# Antibody variants against ribosomal protein uL23

The target was large ribosomal subunit protein uL23.

Target sequence: MSTDHYRILEKPLITEKSTMMLEDGNRVMFQVKRDANKLQIKQAVEKIFNVTVLDVNTLNVKPRQKRFGRNVGFTKASKKAIVTLKDGDKIDFFEGA

Starting antibody Fv, with heavy (HC) and light (LC) chains each numbered sequentially: VH: QVQLQESGPGLVKPSETLSLTCTVSGFSYIYNVIHWVRQAPGKGLEWLGVINTIGMKLYNTPFTSRLTISVDTSKNQFSLKLSSVTAADTAVYYCARQYHSVLLHWGQGTLVTVSS VL: EIVLTQSPDFQSVTPKEKVTITCRASQSVGKYLHWYQQKPDQSPKLLIKHASTLASGIPSRFSGSGSGTDFTLTINSLEAEDAATYYCQQNYTSRLTFGQGTKLEIK

Co-folded model of the target and the binder:
Amino acid sequence: MSTDHYRILEKPLITEKSTMMLEDGNRVMFQVKRDANKLQIKQAVEKIFNVTVLDVNTLNVKPRQKRFGRNVGFTKASKKAIVTLKDGDKIDFFEGA
Amino acid sequence: QVQLQESGPGLVKPSETLSLTCTVSGFSYIYNVIHWVRQAPGKGLEWLGVINTIGMKLYNTPFTSRLTISVDTSKNQFSLKLSSVTAADTAVYYCARQYHSVLLHWGQGTLVTVSS
Amino acid sequence: EIVLTQSPDFQSVTPKEKVTITCRASQSVGKYLHWYQQKPDQSPKLLIKHASTLASGIPSRFSGSGSGTDFTLTINSLEAEDAATYYCQQNYTSRLTFGQGTKLEIK
Repeated sequence: MSTDHYRILEKPLITEKSTMMLEDGNRVMFQVKRDANKLQIKQAVEKIFNVTVLDVNTLNVKPRQKRFGRNVGFTKASKKAIVTLKDGDKIDFFEGA
Repeated sequence: QVQLQESGPGLVKPSETLSLTCTVSGFSYIYNVIHWVRQAPGKGLEWLGVINTIGMKLYNTPFTSRLTISVDTSKNQFSLKLSSVTAADTAVYYCARQYHSVLLHWGQGTLVTVSS
Repeated sequence: EIVLTQSPDFQSVTPKEKVTITCRASQSVGKYLHWYQQKPDQSPKLLIKHASTLASGIPSRFSGSGSGTDFTLTINSLEAEDAATYYCQQNYTSRLTFGQGTKLEIK
């Protein structure tokens, strides 16, 4: 019932861009709760993945228009976090299986 | 003090499915990354695959058609199934927990023999 | 797949001598190379992480060096208890690989 670190991190974001961030600067991207702050994100990542976080950058993602045939909707507003890990630490999401 | 314990049958018949369970205890960890590694008698270590508590996983390429790794998060238990076994699958099977990107915690291993 | 090739496969060694084991990767793995010790009938045990960092509780006679493709494990002043098989392992990729192992025996 205490603060659940899984409530802060919604899912890892594994794209070509985020893969390049890992290779170029040991950075990992997550979708996070919109009201999460950088300290909450840092603590959640460190506790969940047993790594040391050097820095957290956040970005609010605006809703985007989306179509399925003749139906039109919007994507949900969300927040992204870019987390920089200490050299030697890494988080594997095992994509590319 | 994390502890890992492998369990399963010691003998499996050819063509059947080998099933193993790794139970992780130590209570200070709610997230785990568990690797499965095997070692045929007198041979080296062979990595089989990895899974995390969220259920994301990756298999060693030769095993993708026969191997299934899963997790029961309520019991902190990790399972391995290897189908269509042959004598070549006789080995000691280990589970190992990743900590700060290295395989720091290992179970004792369990021998599985594939024999008629 | 990243192949790790160890040398030698086997070595018979006199106590108190220096032992050097090498591991060569088929492509660069940076510092994502780790060493394990496995004594007979035991699970592997981490010795060296990230090429050169001694794991907790490991005697200082063990050391590691290298980066990229060429790595070395050194045992200064071998003890009888160091008779074991030694493995290098990379996690530069998400699919891990181990070297074939180097068995050390005491003369």

Every structure and binding outcome here was computed, and nothing was tested in the laboratory.

## Design 1: HC V33I

In the starting antibody, the first baseline, HC V33 in CDR-H1 rested against target F94. Mutating it to isoleucine increased predicted affinity, and this design became the baseline.

The longer side chain met target F49 instead. Nearby, HC Y31 left F49, settled against target Y6 and K47, and hydrogen-bonded to target H5. The benefit may have come from this wider repacking.

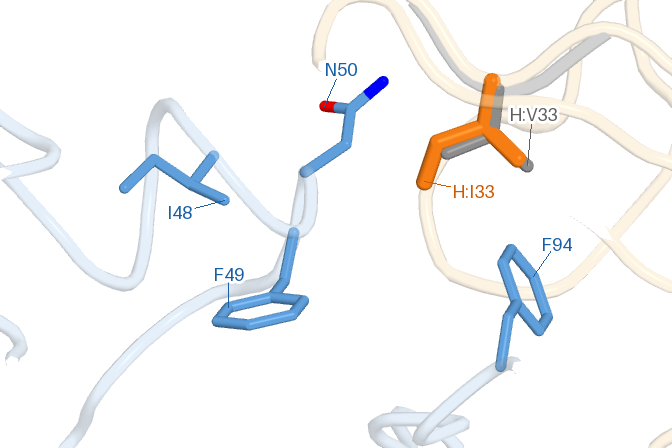
HC V33I near target I48, F49, N50 and F94, with the old binder overlaid on the new pose (old side chain gray, new orange, target blue). Here and below, any dashes link polar atoms that lie close in one sampled model; the text goes by what most predictions agree on, which may be fewer bonds.

## Design 2: LC H50Y

Tyrosine replaced LC H50 in CDR-L2, which touched target G88 and hydrogen-bonded to its backbone. The design scored below the baseline.

Tyrosine still touched G88 but lost the hydrogen bond, while HC L58 gained contact with target F94. The smaller histidine probably fitted this stretch of backbone better.

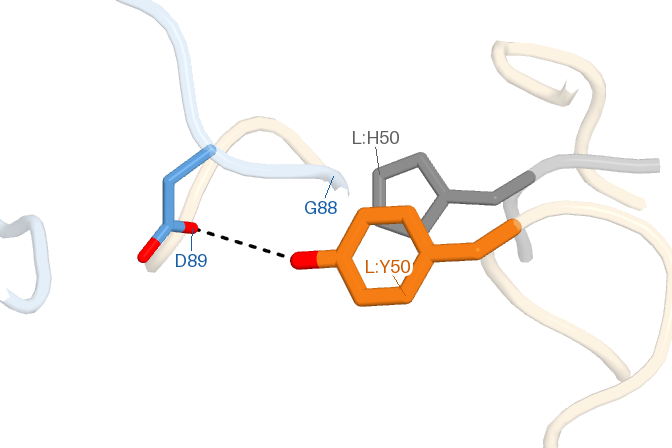
LC H50Y beside target G88 and D89.

## Design 3: HC K57E

HC K57 in CDR-H2 shared a backbone-to-backbone hydrogen bond with target E95. With glutamate in its place, predicted binding was reduced.

The new residue made no lasting target contact, and HC Y31 lost its bond to target H5. Repulsion between the two glutamates may have pushed the backbones apart.

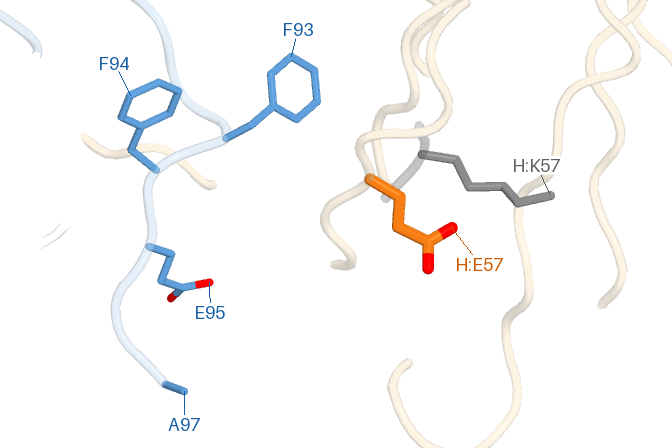
HC K57E with target F93, F94, E95 and A97.

## Design 4: HC Q98E and HC H100K

Both mutations lay in CDR-H3. HC Q98 only grazed target N50, whereas HC H100 bonded to it backbone to backbone, nestled against target V51, T52 and D89, and hydrogen-bonded to D89. Predicted affinity decreased sharply.

The complex could not be modelled reliably, leaving no new contacts to interpret. This design alone could not separate the two mutations' effects.

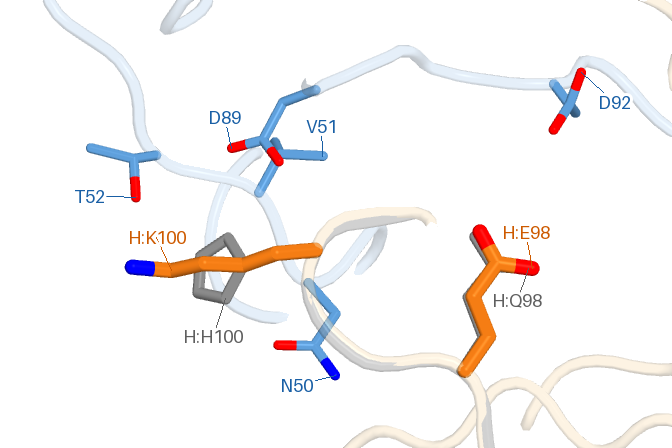
HC Q98E and HC H100K overlaid on the baseline pose, near target N50, V51, T52, D89 and D92.

## Design 5: HC H100K

Here lysine replaced HC H100 alone, at its site against target N50, V51, T52 and D89. The design scored far below the baseline.

Again no dependable binding pose emerged, so this mutation was enough to cause a large loss. Although lysine might seem a natural partner for D89, the site probably favored histidine's compact ring and hydrogen-bond geometry over a flexible charged chain.

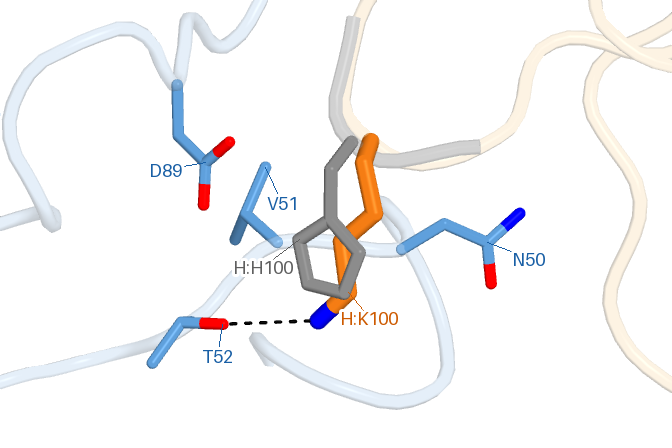
HC H100K beside target N50, V51, T52 and D89.

## Design 6: HC Y31K and LC H50Y

This design changed HC Y31 in CDR-H1, which hydrogen-bonded to target H5 and lay against H5, Y6, K47 and I48, along with LC H50, the partner of target G88. It underperformed heavily in silico.

The antibody's placement was too uncertain to assign contacts. Since LC H50Y alone had cost less, removing the broad HC Y31 ring probably added to the loss.

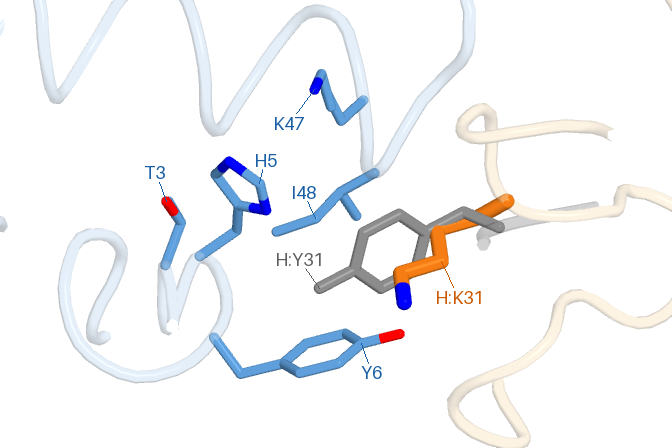
HC Y31K among target T3, H5, Y6, K47 and I48.

## Design 7: HC H100K and LC S94D

The mutation of HC H100, between target N50 and D89, was paired with aspartate at LC S94, a CDR-L3 residue that touched and hydrogen-bonded to target D92. The pair was predicted to destabilize the complex greatly.

No trustworthy pose was obtained. Aspartate might repel D92, but HC H100K had already produced a large loss alone, so the effect of LC S94D remained unknown.

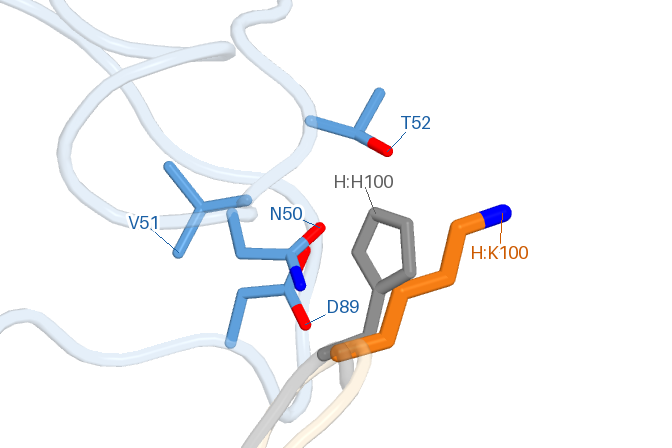
HC H100K overlaid on the baseline pose, with target N50, V51, T52 and D89.

## Design 8: HC Y99S and LC Y32W

Serine replaced HC Y99, which leaned on target N50 from CDR-H3, and tryptophan replaced LC Y32, which covered target G88 and K90 from CDR-L1. Predicted binding was improved, and both mutations joined HC V33I in the baseline.

Serine hydrogen-bonded to N50, while tryptophan spanned target G88, D89 and K90. A small polar partner for asparagine, a broader ring against the loop, or both could explain the gain.

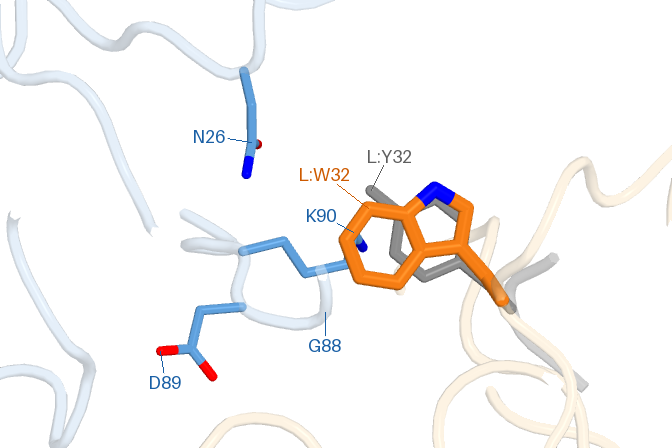
LC Y32W with target N26, G88, D89 and K90.

## Design 9: HC I33W and LC S94N

HC I33, in contact with target F49, became tryptophan, and LC S94, hydrogen-bonded to target D92, became asparagine. The design underperformed the baseline in silico.

Tryptophan reached target F49 and F94 and bonded to the I48 backbone. Asparagine touched target D92 and F94 but traded the D92 hydrogen bond for one to the F93 backbone. Crowding or the lost bond may have outweighed the added contacts.

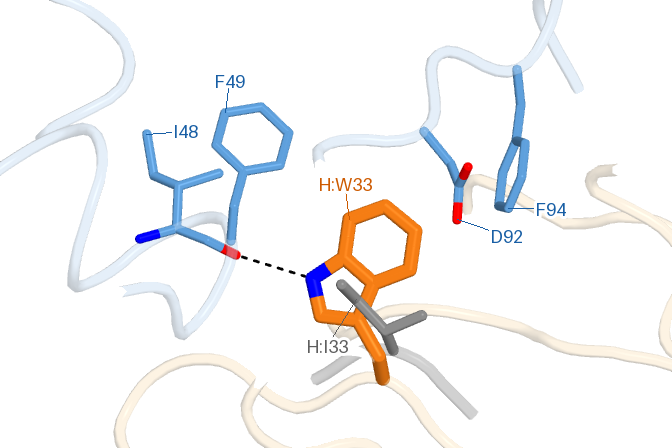
HC I33W near target I48, F49, D92 and F94.

## Design 10: HC I54F

HC I54 in CDR-H2 sat against target Y6. Changing it to phenylalanine left predicted binding essentially unchanged, and the baseline was kept.

The ring contacted target I48 instead, apparently exchanging one hydrophobic contact for another of similar value.

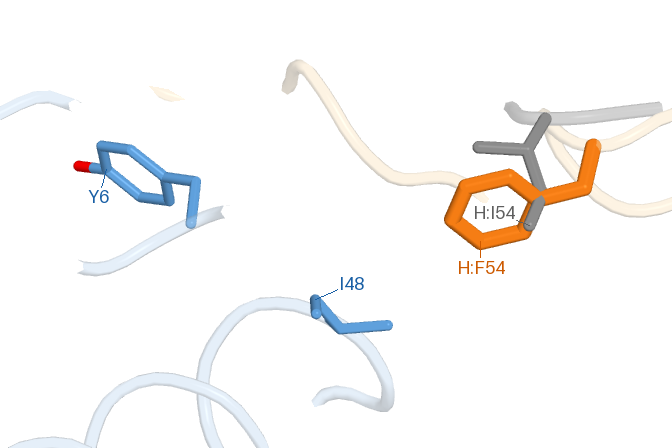
HC I54F with target Y6 and I48.

## Design 11: HC N52H

Histidine took the place of HC N52, a CDR-H2 residue touching target F94. This design outperformed the baseline in silico and replaced it.

Histidine lay against target I48 and hydrogen-bonded to its backbone, while the HC Q98 backbone gained a bond to target N50. The ring probably helped by supplying both a packing surface and a polar group.

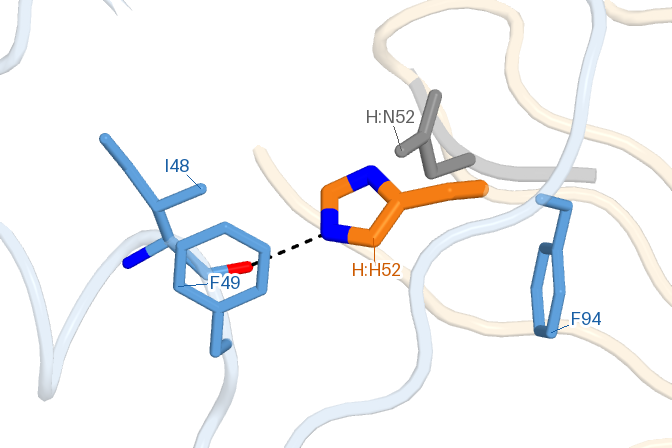
HC N52H beside target I48, F49 and F94.

## Design 12: HC S101Y

HC S101 in CDR-H3 hydrogen-bonded to the backbone of target K90. The tyrosine variant scored about level with the baseline and was not carried forward.

Tyrosine rested on K90 and bonded to target D92, and LC K31 formed a salt bridge with target D87. However, the HC Q98 bond to N50, the LC N91 bond to K90 and the LC W32 contact with target D89 disappeared. Gains and losses seemed to cancel.

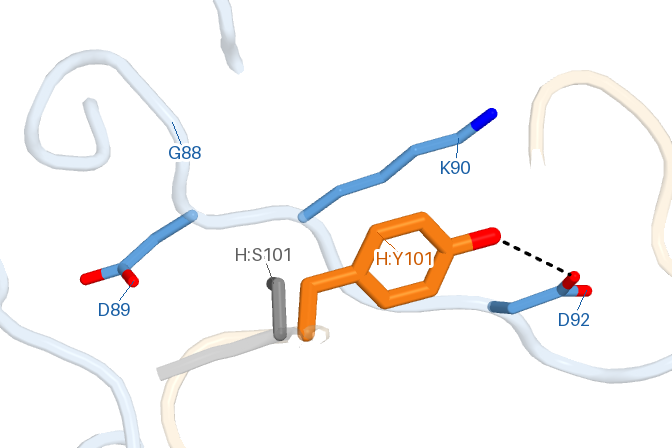
HC S101Y near target G88, D89, K90 and D92.

## Design 13: HC S99D and LC N91E

Acidic residues replaced HC S99, hydrogen-bonded to target N50, and LC N91 in CDR-L3, whose backbone bonded to target K90. Predicted affinity decreased.

Glutamate kept the backbone bond and packed against K90, but aspartate only brushed N50. HC Q98 lost its N50 bond as HC R97 gained one. HC H100 picked up packing with N50 and switched a hydrogen bond from target D89 to T52. The added charge may have unsettled this polar network, though neither mutation was tested alone.

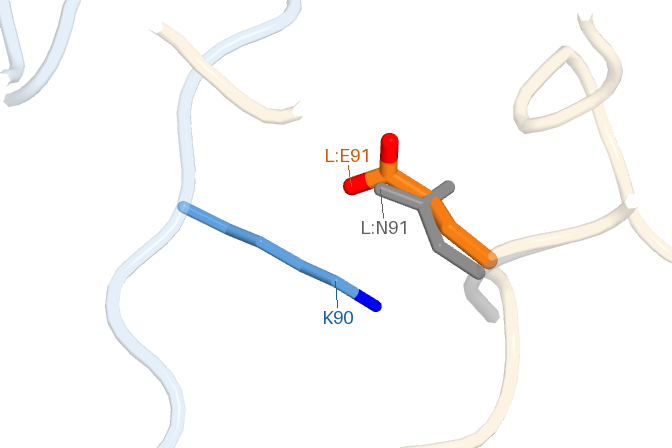
LC N91E beside target K90.

## Design 14: LC W32F

LC W32, spanning target G88, D89 and K90, was trimmed to phenylalanine. Predicted binding was roughly unchanged, and the baseline retained tryptophan.

Phenylalanine touched only K90, and HC H100 again exchanged its bond with target D89 for one with T52. An aromatic ring against K90 may therefore be sufficient here.

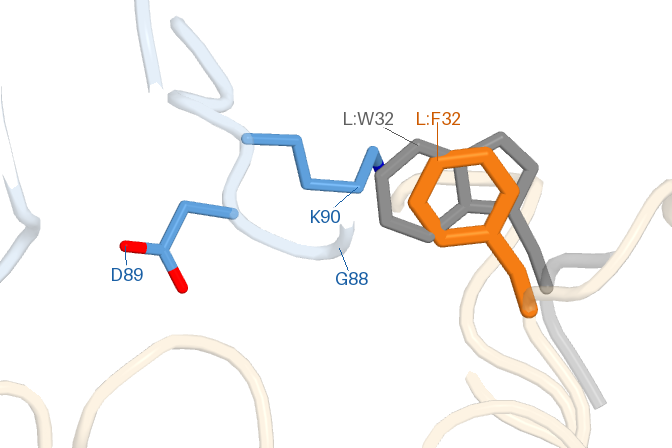
LC W32F with target G88, D89 and K90.

## Design 15: HC Y31I and HC L58E

Isoleucine replaced HC Y31, then touching target H5, K47 and I48, and glutamate replaced HC L58, which met target F94 from CDR-H2. Predicted binding was greatly reduced.

Isoleucine reached only I48, glutamate stayed against F94, and LC S94 lost its hydrogen bond to target D92. Lost aromatic coverage and a charge beside a hydrophobic ring were both plausible causes.

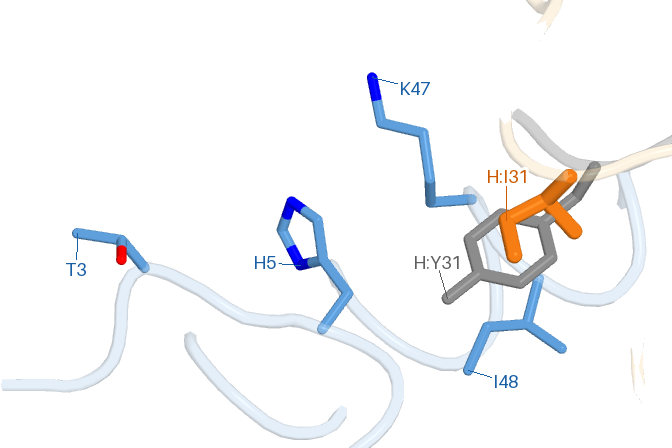
HC Y31I near target T3, H5, K47 and I48.

## The final design and what the predictions favor

Design 11 ranked best overall, carrying HC V33I, HC N52H, HC Y99S and LC Y32W. It scored far above the starting antibody, and its interface was predicted with moderate confidence.

Final sequence: VH: QVQLQESGPGLVKPSETLSLTCTVSGFSYIYNIIHWVRQAPGKGLEWLGVIHTIGMKLYNTPFTSRLTISVDTSKNQFSLKLSSVTAADTAVYYCARQSHSVLLHWGQGTLVTVSS VL: EIVLTQSPDFQSVTPKEKVTITCRASQSVGKWLHWYQQKPDQSPKLLIKHASTLASGIPSRFSGSGSGTDFTLTINSLEAEDAATYYCQQNYTSRLTFGQGTKLEIK

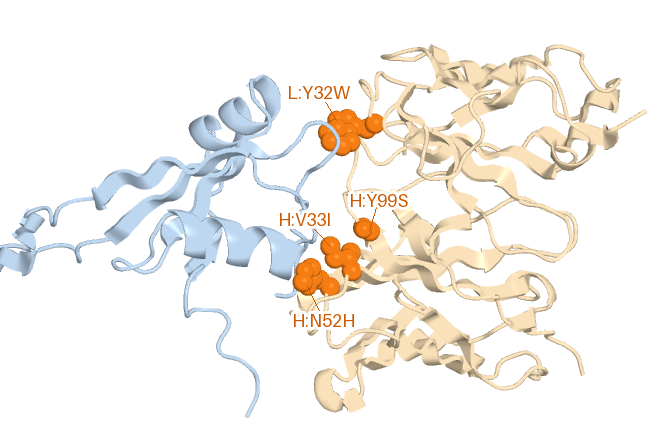
The final complex, with the target pale blue, the binder pale orange and side chains that differ from the start as orange spheres.

Along the target's N50–T52 and D87–D92 loops, the predictions favored compact hydrogen-bonding residues: histidine at HC 100 above all, histidine at LC 50, and possibly serine at HC 99 and LC 94. Either tryptophan or phenylalanine at LC 32 served against target K90.

Around target H5 and the helical K47–F49 patch, they favored histidine at HC 52, isoleucine at HC 33 and probably tyrosine at HC 31. Hydrophobic HC V50, M56 and L58 covered target F94, while HC 54 and HC 101 tolerated aromatic replacements without benefit.

The predictions argued against HC H100K, HC K57E and LC H50Y. Less certainly, because these changes appeared only in pairs, they also disfavored removing the HC 31 ring, placing tryptophan at HC 33, and adding acidic residues near target N50, K90 or F94.